The target is regulatory protein Cro from Escherichia phage lambda.

Target sequence: MEQRITLKDYAMRFGQTKTAKDLGVYQSAINKAIHAGRKIFLTINADGSVYAEEVKPFPSNKKTTA

Starting minibinder sequence: SEEEKRLVKEAVIIFLKRILGLSEREARRLVNKYDDKIDEYFAMGFMMNDVASFILYYIAEDLGIDTDPHEEMDRYFEKLASILEELQ

In silico complex, binder last:
Amino acid sequence: MEQRITLKDYAMRFGQTKTAKDLGVYQSAINKAIHAGRKIFLTINADGSVYAEEVKPFPSNKKTTA
Amino acid sequence: SEEEKRLVKEAVIIFLKRILGLSEREARRLVNKYDDKIDEYFAMGFMMNDVASFILYYIAEDLGIDTDPHEEMDRYFEKLASILEELQ
């Protein structure tokens, strides 16, 4: 019922202009994020609204013993 | 399709000449540089407007234009979409 979809796949289906409108961002932000290969996922709610989450590595550095 | 590819290439060439002031020769050179990328984006399933926007992004980087998300870059995408609509 609820669908989780990558930003790239959402934009392919609906276009970057609508994707930007649905997320409240610049179209250039959508274009750049897809170009950079950012790991962004959209959740499509039952009412048709969407929100986005980005997966980023953690931790960025491994702890070392001094 | 071949027709969609032709329209995308023509729209980007017109944009580079009309909006960015490049010569016909430079505009064609830059668009032809990304000929394979156009094919890749269509194969992924992107629509003409989005393919054109991706190609303009690559070319903007080549030209040293600020491609960070901002209002002027969005205006470029809007003008490109208008040109593509005129060709259809």

All structures and binding outcomes here are computed predictions, so experiments might show something different.

## Design 1

Problem: Is the F54I, P69D, F77T variant a predicted gain or loss for binding against the starting binder?

Solution: Seemingly a loss. In the starting binder, F54 lies against target N31 and I34, P69 against target Y26, S28, A29 and K32, and F77 against target Q27, S28 and N31. The variant cannot be placed reliably, so lost packing from these rings is only a plausible cause. The starting binder remains the template, meaning the best design so far, on which each new one is built.

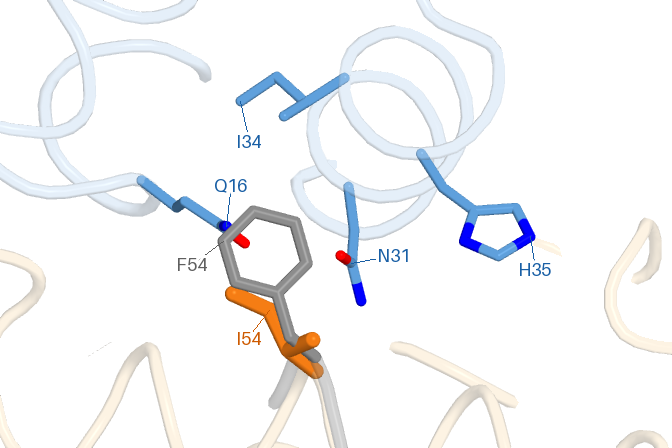
F54I is shown with the old side chain in gray, the new one in orange, and target Q16, N31, I34 and H35 in blue. Only one of the repeated predictions is pictured each time, with dashes for its possible hydrogen bonds; the description keeps to bonds found in a majority of the models.

## Design 2

Problem: Are S53Q, F54L, T67E and E71F together expected to strengthen binding?

Solution: No, they are expected to weaken it greatly. Apart from F54, the replaced residues only graze the target: S53 at target Q16, Q27 and N31, T67 at K32, and E71 at Y26. Larger side chains might crowd these spots, but no dependable pose emerges to support that idea. The template stays.

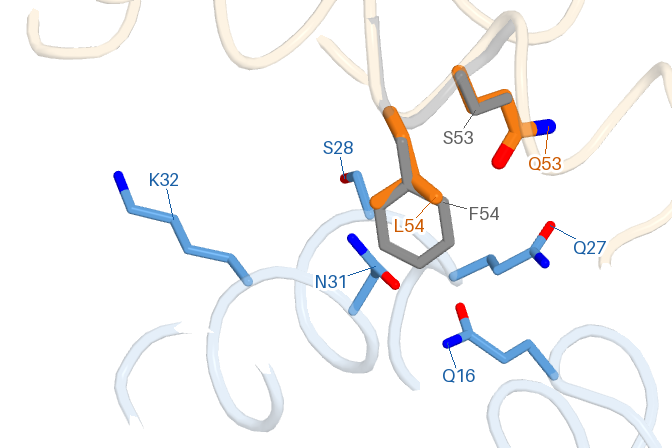
F54L and S53Q appear near target Q16, Q27, S28, N31 and K32, with the old binder overlaid on the new pose.

## Design 3

Problem: Is the combination of M44E, Y57G and Y76R an upgrade?

Solution: Yes, a predicted upgrade. On binder helix 2, M44 hardly reaches target M12, whereas the negatively charged E44 forms a salt bridge with target K8. Y57G removes a ring that rests on target N31, K32 and H35. Binder T67 gains a hydrogen bond to that lysine as binder P69 leaves it. Position 76 has no lasting target contact either way. The new polar pairings may outweigh the lost packing, though no substitution is tested alone. All three enter the template.

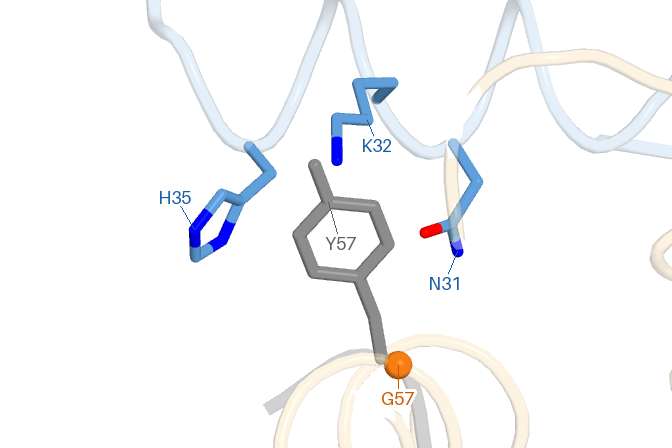
Y57G is shown beside target N31, K32 and H35.

## Design 4

Problem: Is the Y58T, T67D, D68Q variant predicted to bind less or more avidly than the template?

Solution: Less avidly, by prediction. The binder loop gives up both the T67 hydrogen bond and the D68 salt bridge to target K32, and the short T58 only brushes target H35, where tyrosine packs. New contacts, including hydrogen bonds from binder Y41 to target H35 and from the binder's D66 backbone to target K32, apparently fail to compensate. The template is kept.

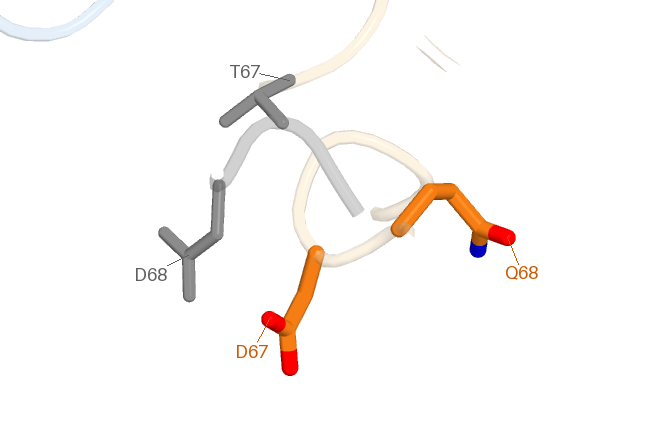
D68Q and T67D are shown with the old binder overlaid on the new pose.

## Design 5

Problem: If the binder carried S53N, P69I and H70M, would its modelled binding get stronger?

Solution: No, modelled binding would probably weaken instead. M70 keeps the backbone hydrogen bond to target S28 and adds packing around it, while N53 stays as marginal as serine. However, I69 loses proline's contact with target S28 and A29, and binder M73 and F77 slip off target S28 and Q27, respectively. These losses may outweigh the gains. Nothing is carried forward.

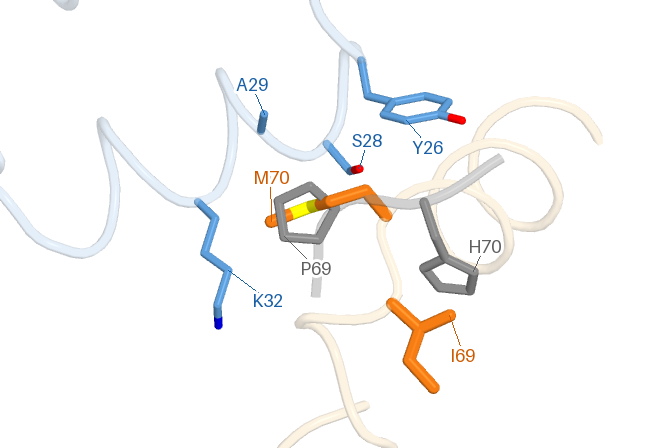
H70M and P69I are shown with target Y26, S28, A29 and K32.

## Design 6

Problem: Would you call the E44M, F54Q, H70D variant a gain or a loss for predicted binding?

Solution: Seemingly neither; a wash. E44M removes the salt bridge to target K8. F54Q gives up packing against target I34 and H35, but its amide brings hydrogen bonds to target Q16 and N31. D70 retains the bond to target S28, which uses the binder's backbone. Gains and losses may cancel, and the template is unchanged.

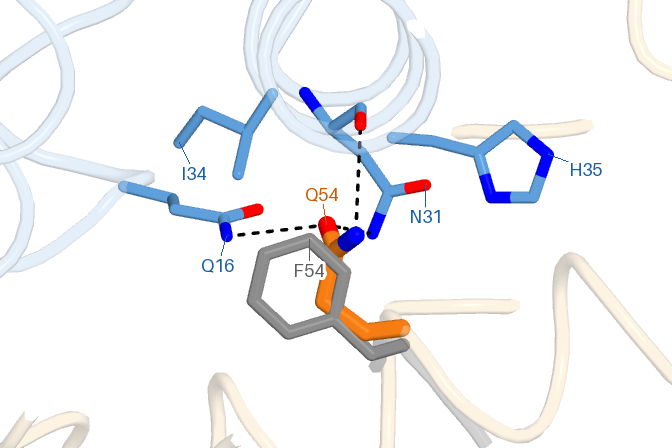
F54Q is shown among target Q16, N31, I34 and H35.

## Design 7

Problem: Are F46W, Y58L, D74S and F77H likely to strengthen computed binding?

Solution: No, computed binding weakens. The larger W46 adds contact with target A11, but L58 scarcely reaches target H35 and H77 loses target N31. S74 preserves aspartate's hydrogen bonds yet no longer packs against target Q27, and binder T67 loses its bond to target K32. Smaller side chains at 58, 74 and 77 may leave a looser fit. The template stays.

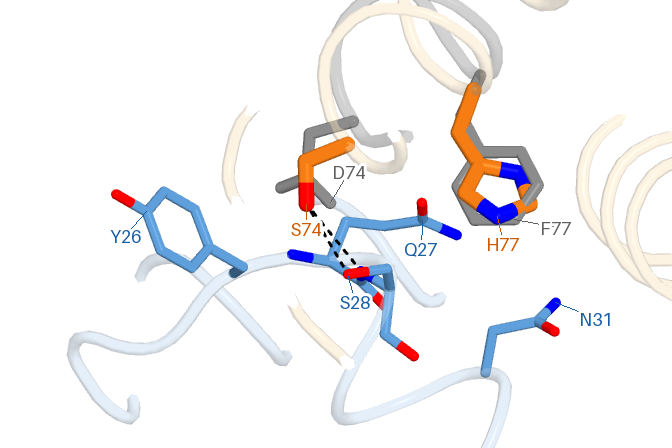
D74S and F77H are shown with target Y26, Q27, S28 and N31.

## Design 8

Problem: Do D50N, F54L and H70G amount to an upgrade?

Solution: No, more of a predicted sidegrade. Binder D50 bonds to the backbone of target Q16, whereas N50 bonds to that residue's side chain and to the backbone of target A11. L54 keeps target I34 and makes a backbone hydrogen bond to target N31, but packs less widely than phenylalanine. G70 keeps the backbone bond to target S28. Binder D68 loses its salt bridge, perhaps offsetting the gains. The template is retained.

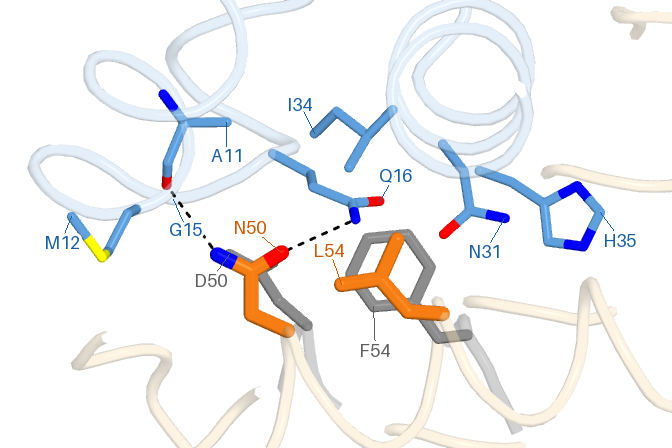
D50N and F54L are shown near target A11, Q16, N31, I34 and H35.

## Design 9

Problem: With S53A, F54Q, Y58F and P69N, is the binder expected to hold the target less or more avidly?

Solution: Less avidly, as modelled. A53 remains peripheral, F58 meets target H35 as tyrosine does, and Q54 trades packing on H35 for hydrogen bonds to target Q16 and N31. N69 loses proline's contact with target S28 and A29, and binder M73 also leaves S28. The resemblance to design 5 suggests that loosening this patch is costly. The template stands.

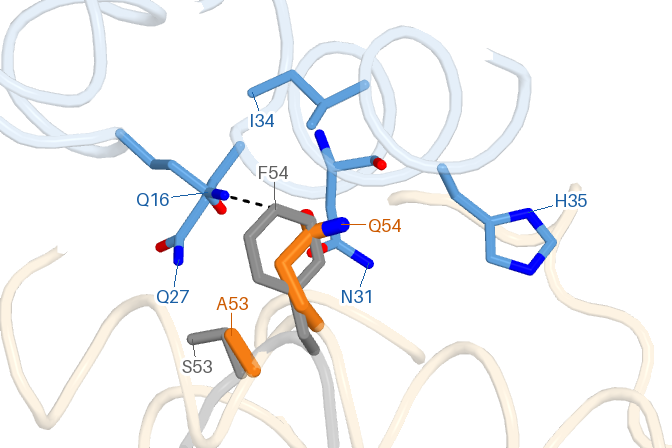
F54Q and S53A are shown with target Q16, Q27, N31, I34 and H35.

## Design 10

Problem: If the binder carried F54L, Y58M and I59V, would its predicted binding get stronger?

Solution: Yes, it is predicted to get much stronger. All three sit on binder helix 3. L54 keeps phenylalanine's contacts with target N31, I34 and H35 and adds target Q16, to which binder D50 gains hydrogen bonds. M58 replaces tyrosine against target H35, while position 59 stays off the interface. Slimmer, nonaromatic side chains may let the helix settle better. Since F54L also appears in designs 2 and 8 without a gain, credit goes to the combination, which becomes the template.

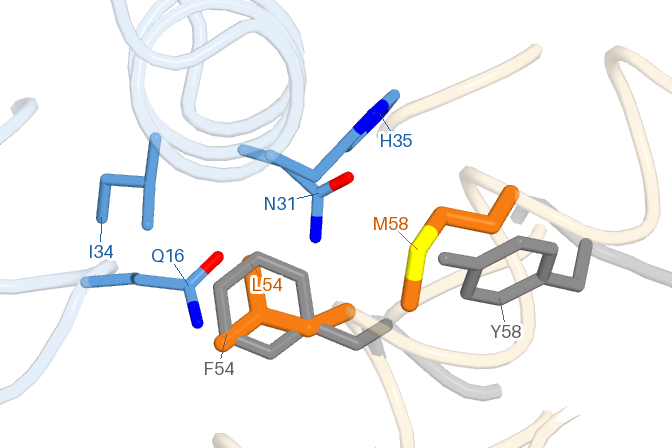
F54L and Y58M are shown beside target Q16, N31, I34 and H35.

## Design 11

Problem: Are the binder substitutions E2M, Y34K, P69A and K79I a gain or a loss for modelled binding?

Solution: Seemingly a gain. Binder positions 2, 34 and 79 have no persistent target contact before or after, and P69A removes packing against target Y26, S28 and A29. Neighboring binder H70, however, now packs against target Y26 and S28 and bonds to S28 through its side chain. A small alanine may give histidine room that isoleucine and asparagine do not, although the other substitutions could also matter. All four join the template.

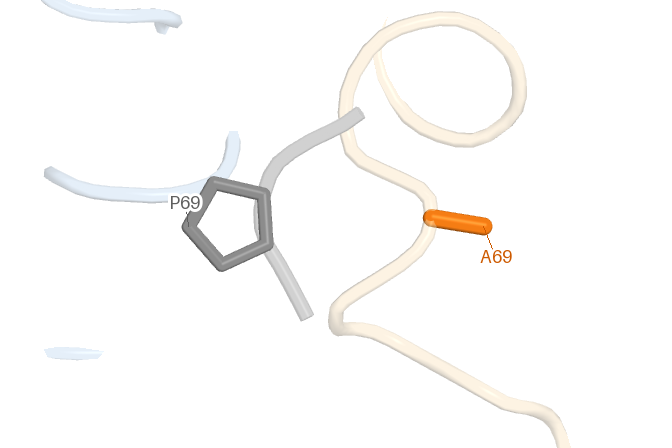
P69A is shown with the old binder superimposed on the new pose.

## Design 12

Problem: Are I13T, E44M and H70D expected to strengthen binding?

Solution: No, they are expected to weaken it. M44 touches target K8 but cannot pair with its charge. D70 gains a salt bridge to target K32 but loses histidine's contact with target A29. Binder T67 and D74 lose hydrogen bonds to the side chains of target K32 and S28, so the new bridge may come at its neighbors' expense. Any effect of I13T, away from the interface, is unexplained by contacts. The template stays.

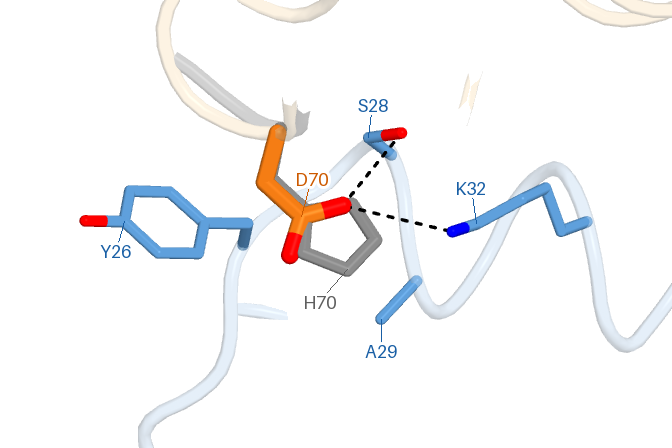
H70D is shown among target Y26, S28, A29 and K32.

## Design 13

Problem: Is the L54N, G57D, E61H variant an upgrade?

Solution: No, a large predicted downgrade. In the template, L54 nestles against target Q16, N31 and I34, G57 skims target N31 and H35, and E61 hydrogen-bonds to H35. The variant has no trustworthy pose. Losing a nonpolar side chain while inserting a charge close to the target may spoil this face of helix 3. None is kept.

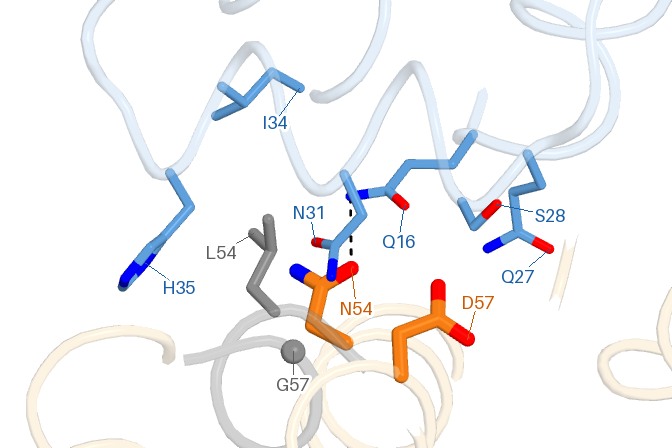
L54N and G57D are shown with target Q16, Q27, S28, N31, I34 and H35.

## Design 14

Problem: Is the L54Q, G57L, D74Y variant computed to bind less or more avidly than the template?

Solution: Far less avidly, as computed. Binder D74 hydrogen-bonds to the backbone of target Q27 and S28, a role that suits a compact carboxylate better than a bulky tyrosine. Glutamine at 54 is tolerated in design 6, so suspicion leans toward bulk at 57 or 74, though the pose is too uncertain to tell. The template is unchanged.

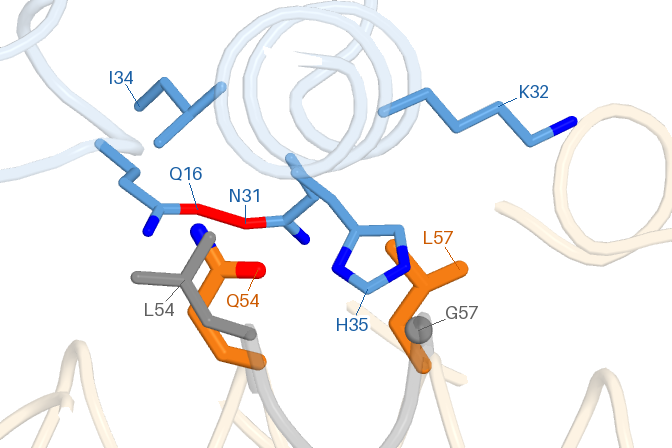
L54Q and G57L are shown near target Q16, N31, K32, I34 and H35.

## Design 15

Problem: If the binder carried E44M, H70D and D74E, would its predicted binding get stronger?

Solution: No, it is predicted to weaken sharply instead. M44 forfeits the salt bridge to target K8, and D70 loses packing against target S28 and A29. E74 keeps the bonds to the target backbone but misses the S28 side chain. Binder E61, T67 and E71 also lose hydrogen bonds. Comparison with the milder loss in design 12 suggests that the longer acid at 74 shifts the fit, although that design also carries I13T. The template holds.

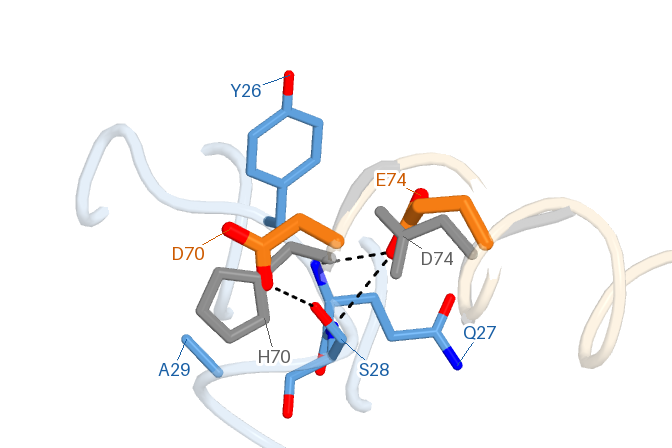
D74E and H70D are shown with target Y26, Q27, S28 and A29.

## Design 16

Problem: In your view, is the E44Y, G45F, E61K variant a predicted gain or loss for binding?

Solution: Seemingly a heavy loss. E44Y removes the charge paired with target K8, G45F puts a ring on a loop that just grazes target M12, and E61K reverses the charge beside target H35. Any of these could hurt, but without a reliable pose the cause remains open. The template stays.

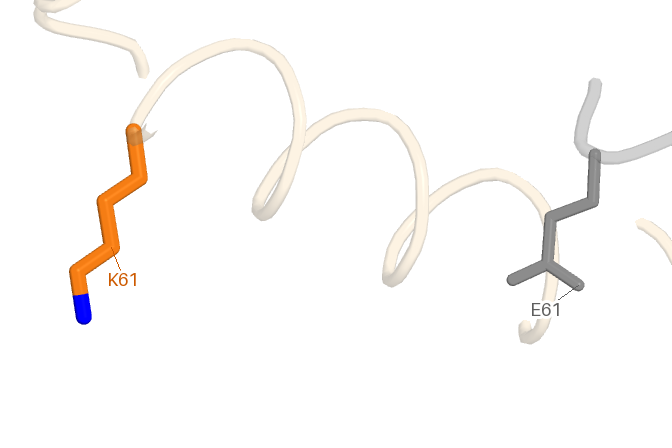
E61K is shown with the old binder overlaid on the new pose.

## What the predictions favor

Design 11 is the best overall, with a confidently modelled interface and far better predicted binding than the start. It carries E2M, Y34K, M44E, F54L, Y57G, Y58M, I59V, P69A, Y76R and K79I.

Final sequence: SMEEKRLVKEAVIIFLKRILGLSEREARRLVNKKDDKIDEYFAEGFMMNDVASLILGMVAEDLGIDTDAHEEMDRRFEILASILEELQ

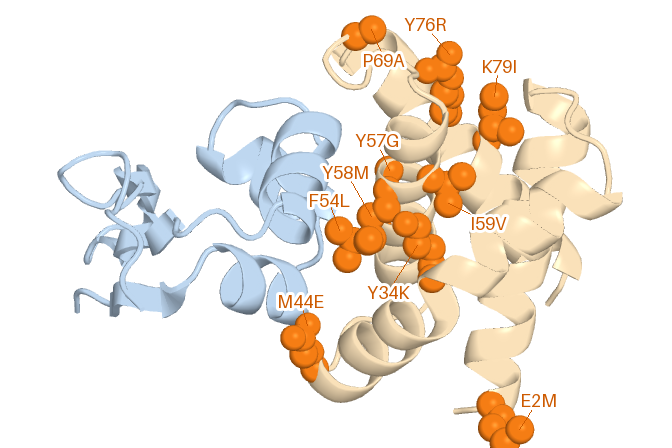
The final complex is shown with the target in pale blue, the binder in pale orange, and side chains that differ from the start as orange spheres.

Because substitutions come in groups, preferences at single positions are inferences. The predictions favor an acid at binder position 44 facing target K8, and an aromatic ring at 46 over target K8, A11 and M12. Along helix 3, they favor polar D50 and S53 bonding to target Q16, leucine at 54 against target N31 and I34, glycine at 57, and flexible M58 with acidic E61 at target H35.

Further along, binder T67 and D68 offer a hydroxyl and a negative charge to target K32. A small residue at 69 accompanies binder H70, E71, M73, D74 and F77, which cover target Y26 through A29, with the short acid at 74 bonding to the backbone.

The predictions argue against replacing D74, stripping target K32 of both loop partners, or losing the phenyl ring at 77. They also disfavor combinations that put leucine or aspartate at 57, add bulk at 45, or remove the acid at 61.